Tuning a minibinder against a Clostridiaceae sensory transduction regulator

How can a small helical protein grip a surface where greasy and charged side chains lie side by side? This site on a sensory transduction regulator from Clostridiaceae is built from strands and loops, with aromatic and aliphatic groups among acids, bases and exposed backbone. Covering nonpolar surface generally pays, but stripping water from a polar group carries a cost unless it finds a new partner. The structures and binding outcomes here all come from computer prediction, not measurement.

The target sequence: MLLKNKFIKYMCINKIPFKENEDTVFLQIKGNSKDKYELYVRFEDENIAVGLMNALAFDKSKEIEVLEVLNELNSLEDNYIKFRSLDDMIIADTIIPITDKSVNFRKLEKFVLDFVSTLEMYLQDIYEVIE

The starting binder, 70 residues long: MTAREEYLKLKAEWLLWKIERAIKAVEEGEGSEEAIEEEKEYLKEQAKLLIKASPKYKDEIESALNKLFQ

Computed backbone of the complex, before any changes:
């Protein structure tokens, strides 16, 4: 709760569009490219979840190829983002365990920005399959 | 509630917020006509994906979209 309130205050001060809904904050982050990403940040008792809200759609005929690339990405040792399909949508998210209640806002901000940068890198592989 | 159901609920809440923001932008004349039309089509496509995955959100989402497209 305290960390969520600090995160919201940061977005208000910086005029970042957001929506608080119970334990979740929706926001938009501009990536390193010109693309924008719609995210959620959910504040749970023992962890924080960060994920992509705007779905990437794929044609049903590509399903096997899509699942293969998602499995490959999930298997990369350095990749902390979990990729899944839900019907014809691609989901990308991760969970950060809260092991120290002194986790501060700067760590969360850096992680959200890092999530976007990391996501951008892997989305290239996904786009090659769905296009 | 399953992980699938949790995600779809979250997506519905997010989409309603985005539609509300788009309605406000149209009412206040924010952005170019091209940007507004692009956002409308984007939200329409996101709505189709959600409703296909979980038809129970159809009435609420379509009601919001009707306000945006009127």
């Amino acid at each position: 709760m305290l960390l969520k309130n600090k995160f919201i205050k940061y977005m208000c001060i910086n005029k970042i569009p957001f929506k608080e809904n119970e334990d979740t904050v929706f926001l938009q982050i501009k990536g390193n490219s010109k693309d924008k990403y719609e995210l959620y940040v959910r504040f749970e008792d023992e962890n924080i979840a960060v994920g992509l809200m705007n779905a990437l759609a794929f044609d049903k005929s590509k399903e096997i190829e899509v699942l293969e690339v998602l499995n490959e990405l999930n298997s990369l040792e350095d990749n902390y983002i979990k990729f899944r399909s839900l019907d014809d949508m691609i989901i990308a998210d991760t969970i950060i365990p809260i092991t120290d209640k002194s986790v501060n806002f700067r760590k969360l901000e850096k992680f959200v920005l890092d999530f976007v940068s990391t996501l951008e890198m892997y989305l290239q592989d996904i786009y090659e399959v769905i296009e | 509630m399953t992980a699938r159901e949790e995600y779809l609920k979250l997506k519905a809440e997010w989409l309603l917020w985005k539609i509300e923001r788009a309605i406000k932008a149209v009412e206040e004349g924010e952005g170019s006509e091209e940007a507004i039309e692009e956002e409308k089509e984007y939200l329409k496509e996101q709505a189709k994906l959600l409703i296909k995955a979980s038809p129970k959100y159809k009435d609420e989402i379509e009601s919001a979209l009707n306000k945006l497209f009127q």

The binder meets the target with its first two helices. Each trial changes the best design so far, called the parent, and is compared with it. Changed residues always belong to the binder.

Trial 1 makes W17->E in helix 1, where the tryptophan lies against target P17, F18, K19 and F26. The change is predicted to be damaging. Glutamate only grazes target K19, and elsewhere binder E13 leaves target F26 and sits near the like charge of target E22. A small, charged side chain probably cannot replace the broad cover of an indole ring.

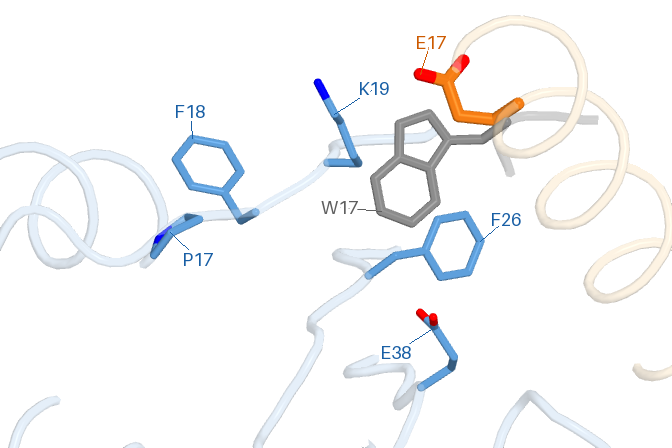
W17->E beside target P17, F18, K19 and F26, with the old side chain gray, the new one orange and target residues blue. Each close-up shows one of several predicted models, with close polar atoms joined by dashes; the text counts only contacts that most of the models share.

Trial 2 combines L10->I in helix 1 with E39->Q in helix 2. The leucine nestles among target T24, F26, Y40 and M53, while the glutamate has no lasting contact. Together they are predicted to be damaging. Isoleucine keeps target F26 and M53 and reaches R42, but loses T24 and Y40; Q39 stays clear of the target. Branching nearer the backbone may spoil the fit at position 10, although the two changes are not separated.

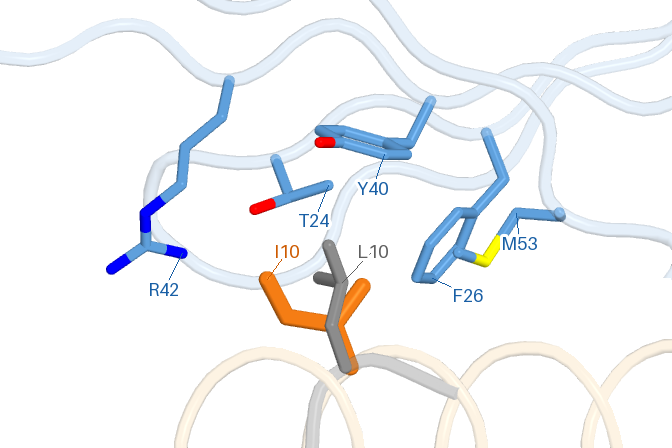
L10->I with target T24, F26, Y40, R42 and M53.

Trial 3 tries A53->L in helix 2, where alanine just brushes target L86, D87 and M89. The prediction is that this is damaging, even though leucine now rests against target D87 and M89. Perhaps the larger group crowds the site or shields the aspartate from water. More contact need not mean a better design.

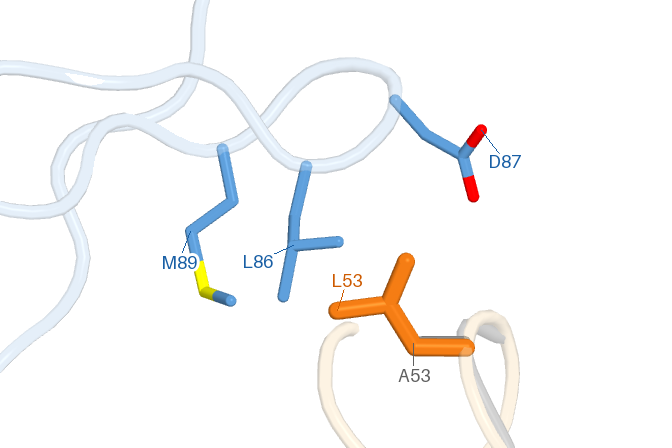
A53->L near target L86, D87 and M89.

Trial 4 returns to the glutamate that makes no steady contact, with E39->H. This is predicted to be tolerated, with no real gain, so the parent stays. Histidine also leaves the target alone, which probably explains the indifference, though binder W14 picks up a hydrogen bond to target E38.

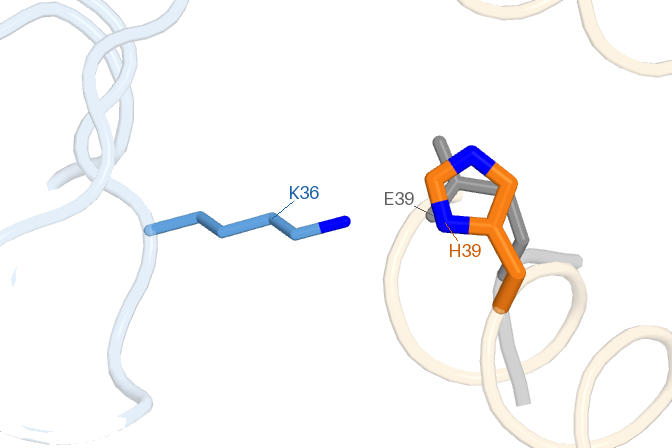
E39->H with target K36.

Trial 5 pairs E13->A in helix 1 with Y42->F in helix 2. The glutamate hydrogen-bonds to target N21 and leans on F26, and the tyrosine lies against target N54. The pair is predicted to be advantageous, and both changes enter the parent. Alanine gives up the hydrogen bond but still touches target F26, phenylalanine keeps N54, and binder Q46 gains packing against target A55. Shedding a carboxylate and a hydroxyl may lower the cost of removing water from the interface, but neither change can be credited alone.

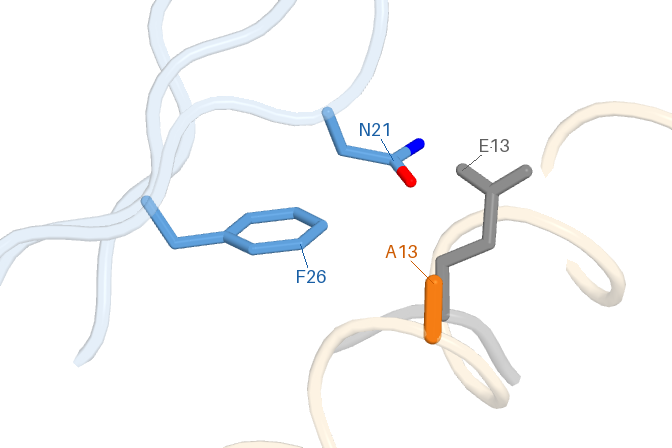
E13->A beside target N21 and F26.

Trial 6 introduces A3->E near the start of helix 1, at an alanine with no regular target partner. The change is predicted to be tolerated and is not carried forward. Glutamate forms a salt bridge with target R84, but an ion pair at the rim probably gains little over leaving both charges in water.

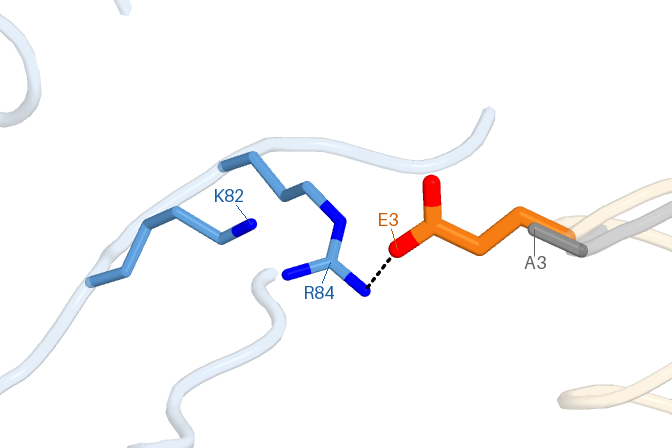
A3->E near target K82 and R84.

Trial 7 makes W17->I and F42->M. The tryptophan covers target P17, F18, K19 and F26, and the phenylalanine touches target N54. This combination is predicted to be severely damaging. Isoleucine retains only target K19 and F26, and methionine makes no steady contact. Despite some new contacts nearby, binder L10, W14 and K18 lose their packing on target F26, N54 and E38, respectively. Either change could contribute, but alongside trial 1 this suggests that position 17 needs a large, flat ring.

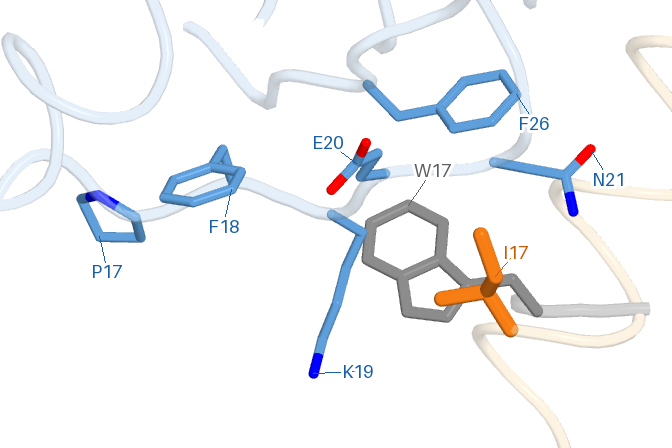
W17->I with target P17, F18, K19 and F26.

Trial 8 tests L49->Y in helix 2, where leucine sits against target A57 and M89. It is predicted to be tolerated, leaving the parent as it is. Tyrosine keeps both neighbours and adds target D88, so there seems to be room for a ring here but little reward.

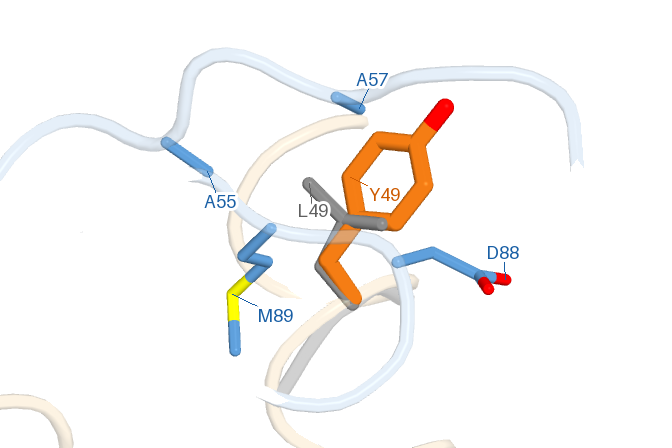
L49->Y beside target A55, A57, D88 and M89.

Trial 9 joins L8->A and K11->W in helix 1. The leucine skims target L86 and M89; the lysine lies along target M53 and M89 and hydrogen-bonds to the M53 backbone. The predicted effect is damaging. Alanine loses touch with the target, while tryptophan contacts target M53, A55 and M89 without the hydrogen bond. Binder Y7 shifts its own hydrogen bond from the backbone of target L52 to that of M53. The indole may be too bulky, or the leucine may be missed.

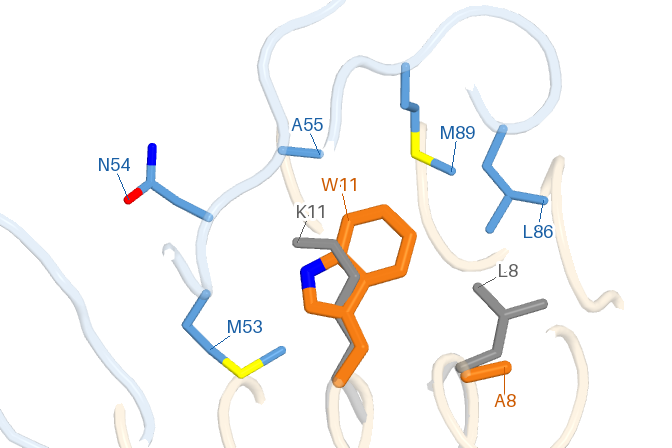
L8->A and K11->W with target M53, A55, L86 and M89.

Trial 10 makes K11->M alone, again replacing the lysine that touches target M53 and M89 and bonds to the M53 backbone. This is predicted to be advantageous, and M11 joins the parent. Methionine packs against both target methionines, and binder Y7 again moves its hydrogen bond to target M53. That shift also occurred in trial 9, so it is not sufficient by itself. More likely, a slim, flexible chain keeps the lysine's packing without putting a charge beside nonpolar surface.

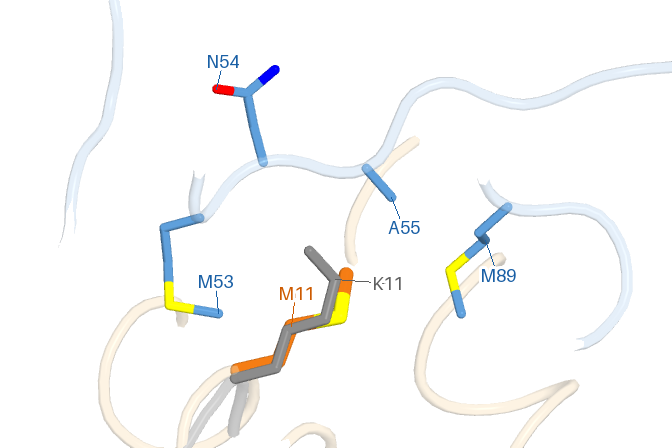
K11->M beside target M53 and M89.

Trial 11 combines A3->E with E6->R in helix 1, where neither old residue has a steady contact. The two are predicted to be tolerated, and neither is kept. This time E3 finds no partner. Arginine forms a salt bridge with target E44 but also approaches the positive target R42, and binder L10 slips off target Y40. The gain and the costs may cancel.

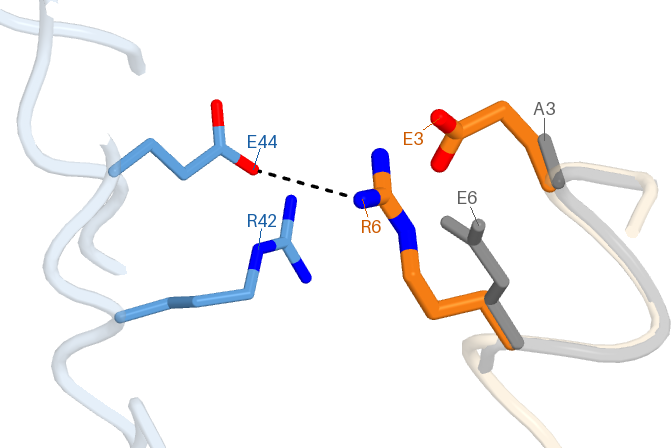
E6->R and A3->E with target R42 and E44.

Trial 12 makes L10->F at the leucine surrounded by target T24, F26, Y40 and M53. The change is predicted to be damaging. Phenylalanine touches target R42 and M53 but loses the rest, and a new salt bridge from binder E6 to target R42 does not compensate. Both replacements at position 10 lose target T24 and Y40, suggesting that leucine's shape matters more than hydrophobicity alone.

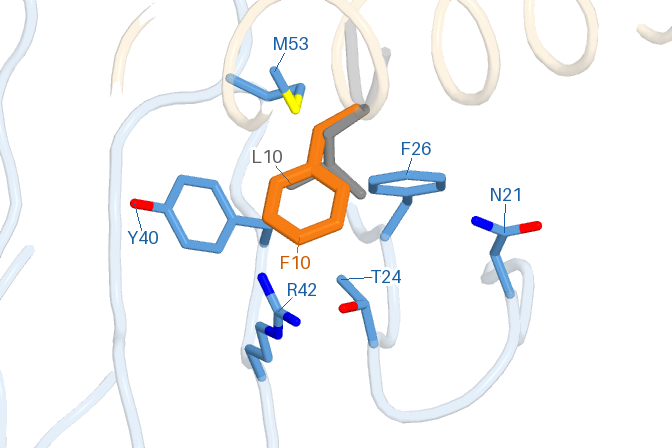
L10->F with target T24, F26, Y40, R42 and M53.

Trial 13 tries Y7->I in helix 1. The tyrosine rests on target M53, L86 and I91 and hydrogen-bonds to the M53 backbone. The swap is predicted to be tolerated, though it does not displace the parent. Isoleucine makes only glancing contact with target M53 and L86, while binder E6 pairs with target R42. The contacts do not clearly explain why the loss costs so little.

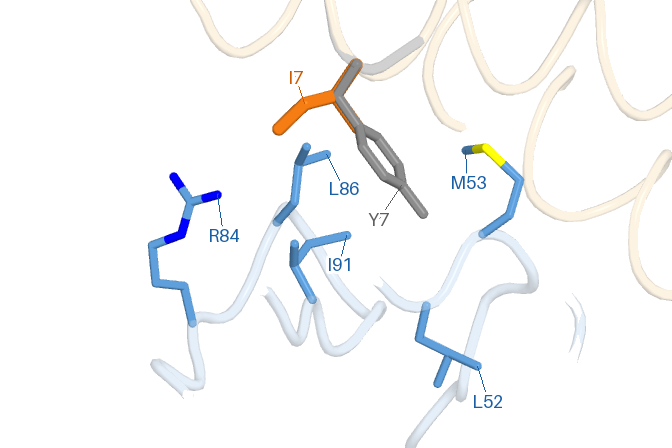
Y7->I near target M53, L86 and I91.

Trial 14 makes A47->G at a helix 2 alanine that does not engage the target. The prediction is neutral, and the parent stands. Glycine makes no contact either, and its usual tendency to loosen helices has no evident effect here.

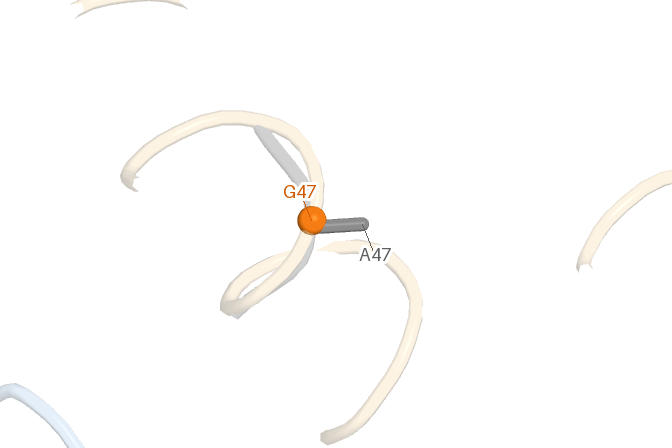
A47->G, with no target residue close enough to draw.

Trial 15 pairs A25->I in helix 1 with K56->E in helix 3, both without steady target contacts. They are predicted to be tolerated and are left behind. The new side chains also stay off the target, which is probably why added bulk and a reversed charge go unnoticed.

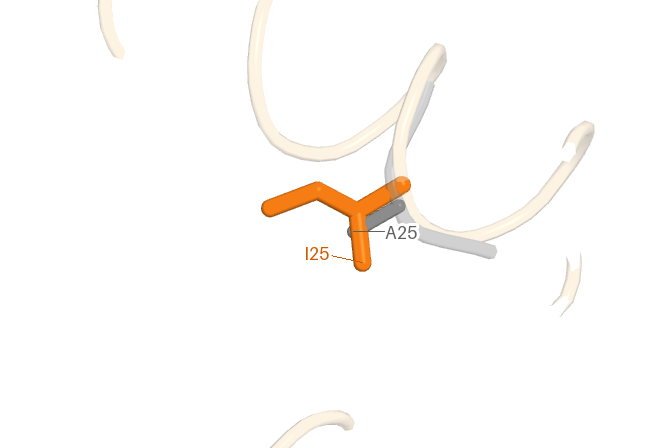
A25->I, with no target residue near enough to show.

Trial 16 tests L8->M, at the leucine that lightly touches target L86 and M89. Predicted binding is about the same, so the change is tolerated but not adopted. Methionine settles more fully against both residues, and binder E6 bridges to target R42. Extra packing at this edge seems to be worth little.

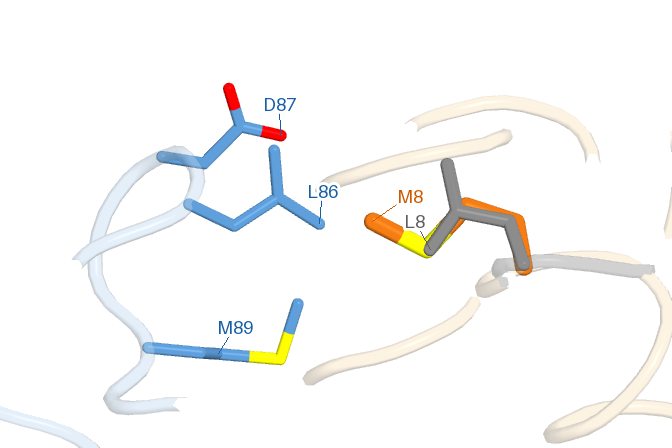
L8->M beside target L86, D87 and M89.

Trial 17 makes Q46->N in helix 2, where glutamine lies against target N54 and A55 and hydrogen-bonds to the A55 backbone. This is predicted to be tolerated, with the parent unchanged. Asparagine loses the packing but keeps the hydrogen bond, which may be the more useful interaction, and binder L8 moves onto target L86.

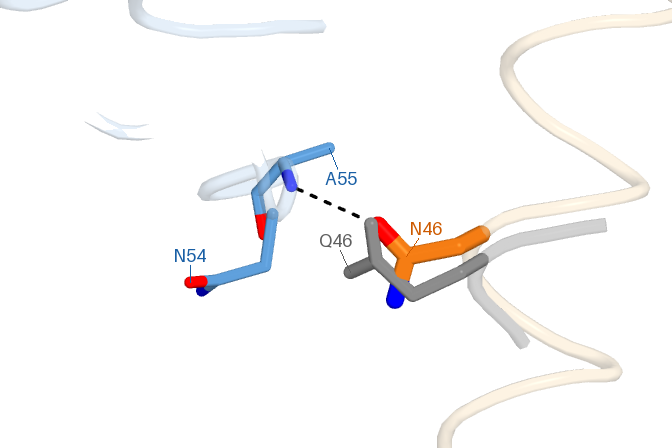
Q46->N with target N54 and A55.

The best design is therefore the parent from trial 10. It carries K11->M, E13->A and Y42->F, and together these are predicted to be strongly advantageous over the start, with a confidently modelled interface.

Its sequence: MTAREEYLKLMAAWLLWKIERAIKAVEEGEGSEEAIEEEKEFLKEQAKLLIKASPKYKDEIESALNKLFQ

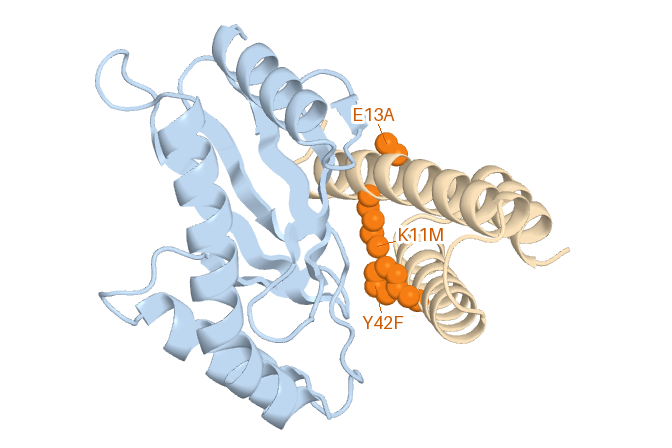
The final complex, with the target pale blue, the binder pale orange and the side chains that differ from the start as orange spheres.

For this target, the predictions favor a closely fitted nonpolar face on helix 1. That means a broad tryptophan at binder position 17 over target P17, F18, K19 and F26, leucine at 10 against target T24, F26, Y40 and M53, and a flexible, uncharged methionine at 11 against target M53 and M89. Alanine at 13 and phenylalanine at 42 are favored as a pair. Binder W14 lies centrally on target F26, E38, M53 and N54, and binder R4, K18 and K52 form salt bridges to target D87, E38 and D88, but none of these is changed, so their importance is untested. Position 46 accepts either amide bonded to the target A55 backbone, and positions 7, 8 and 49 have some latitude. The predictions argue against shrinking binder position 17, reshaping 10, enlarging 53 and combining tryptophan at 11 with alanine at 8. They show no clear reward for extra salt bridges at the rim or for changes away from the interface.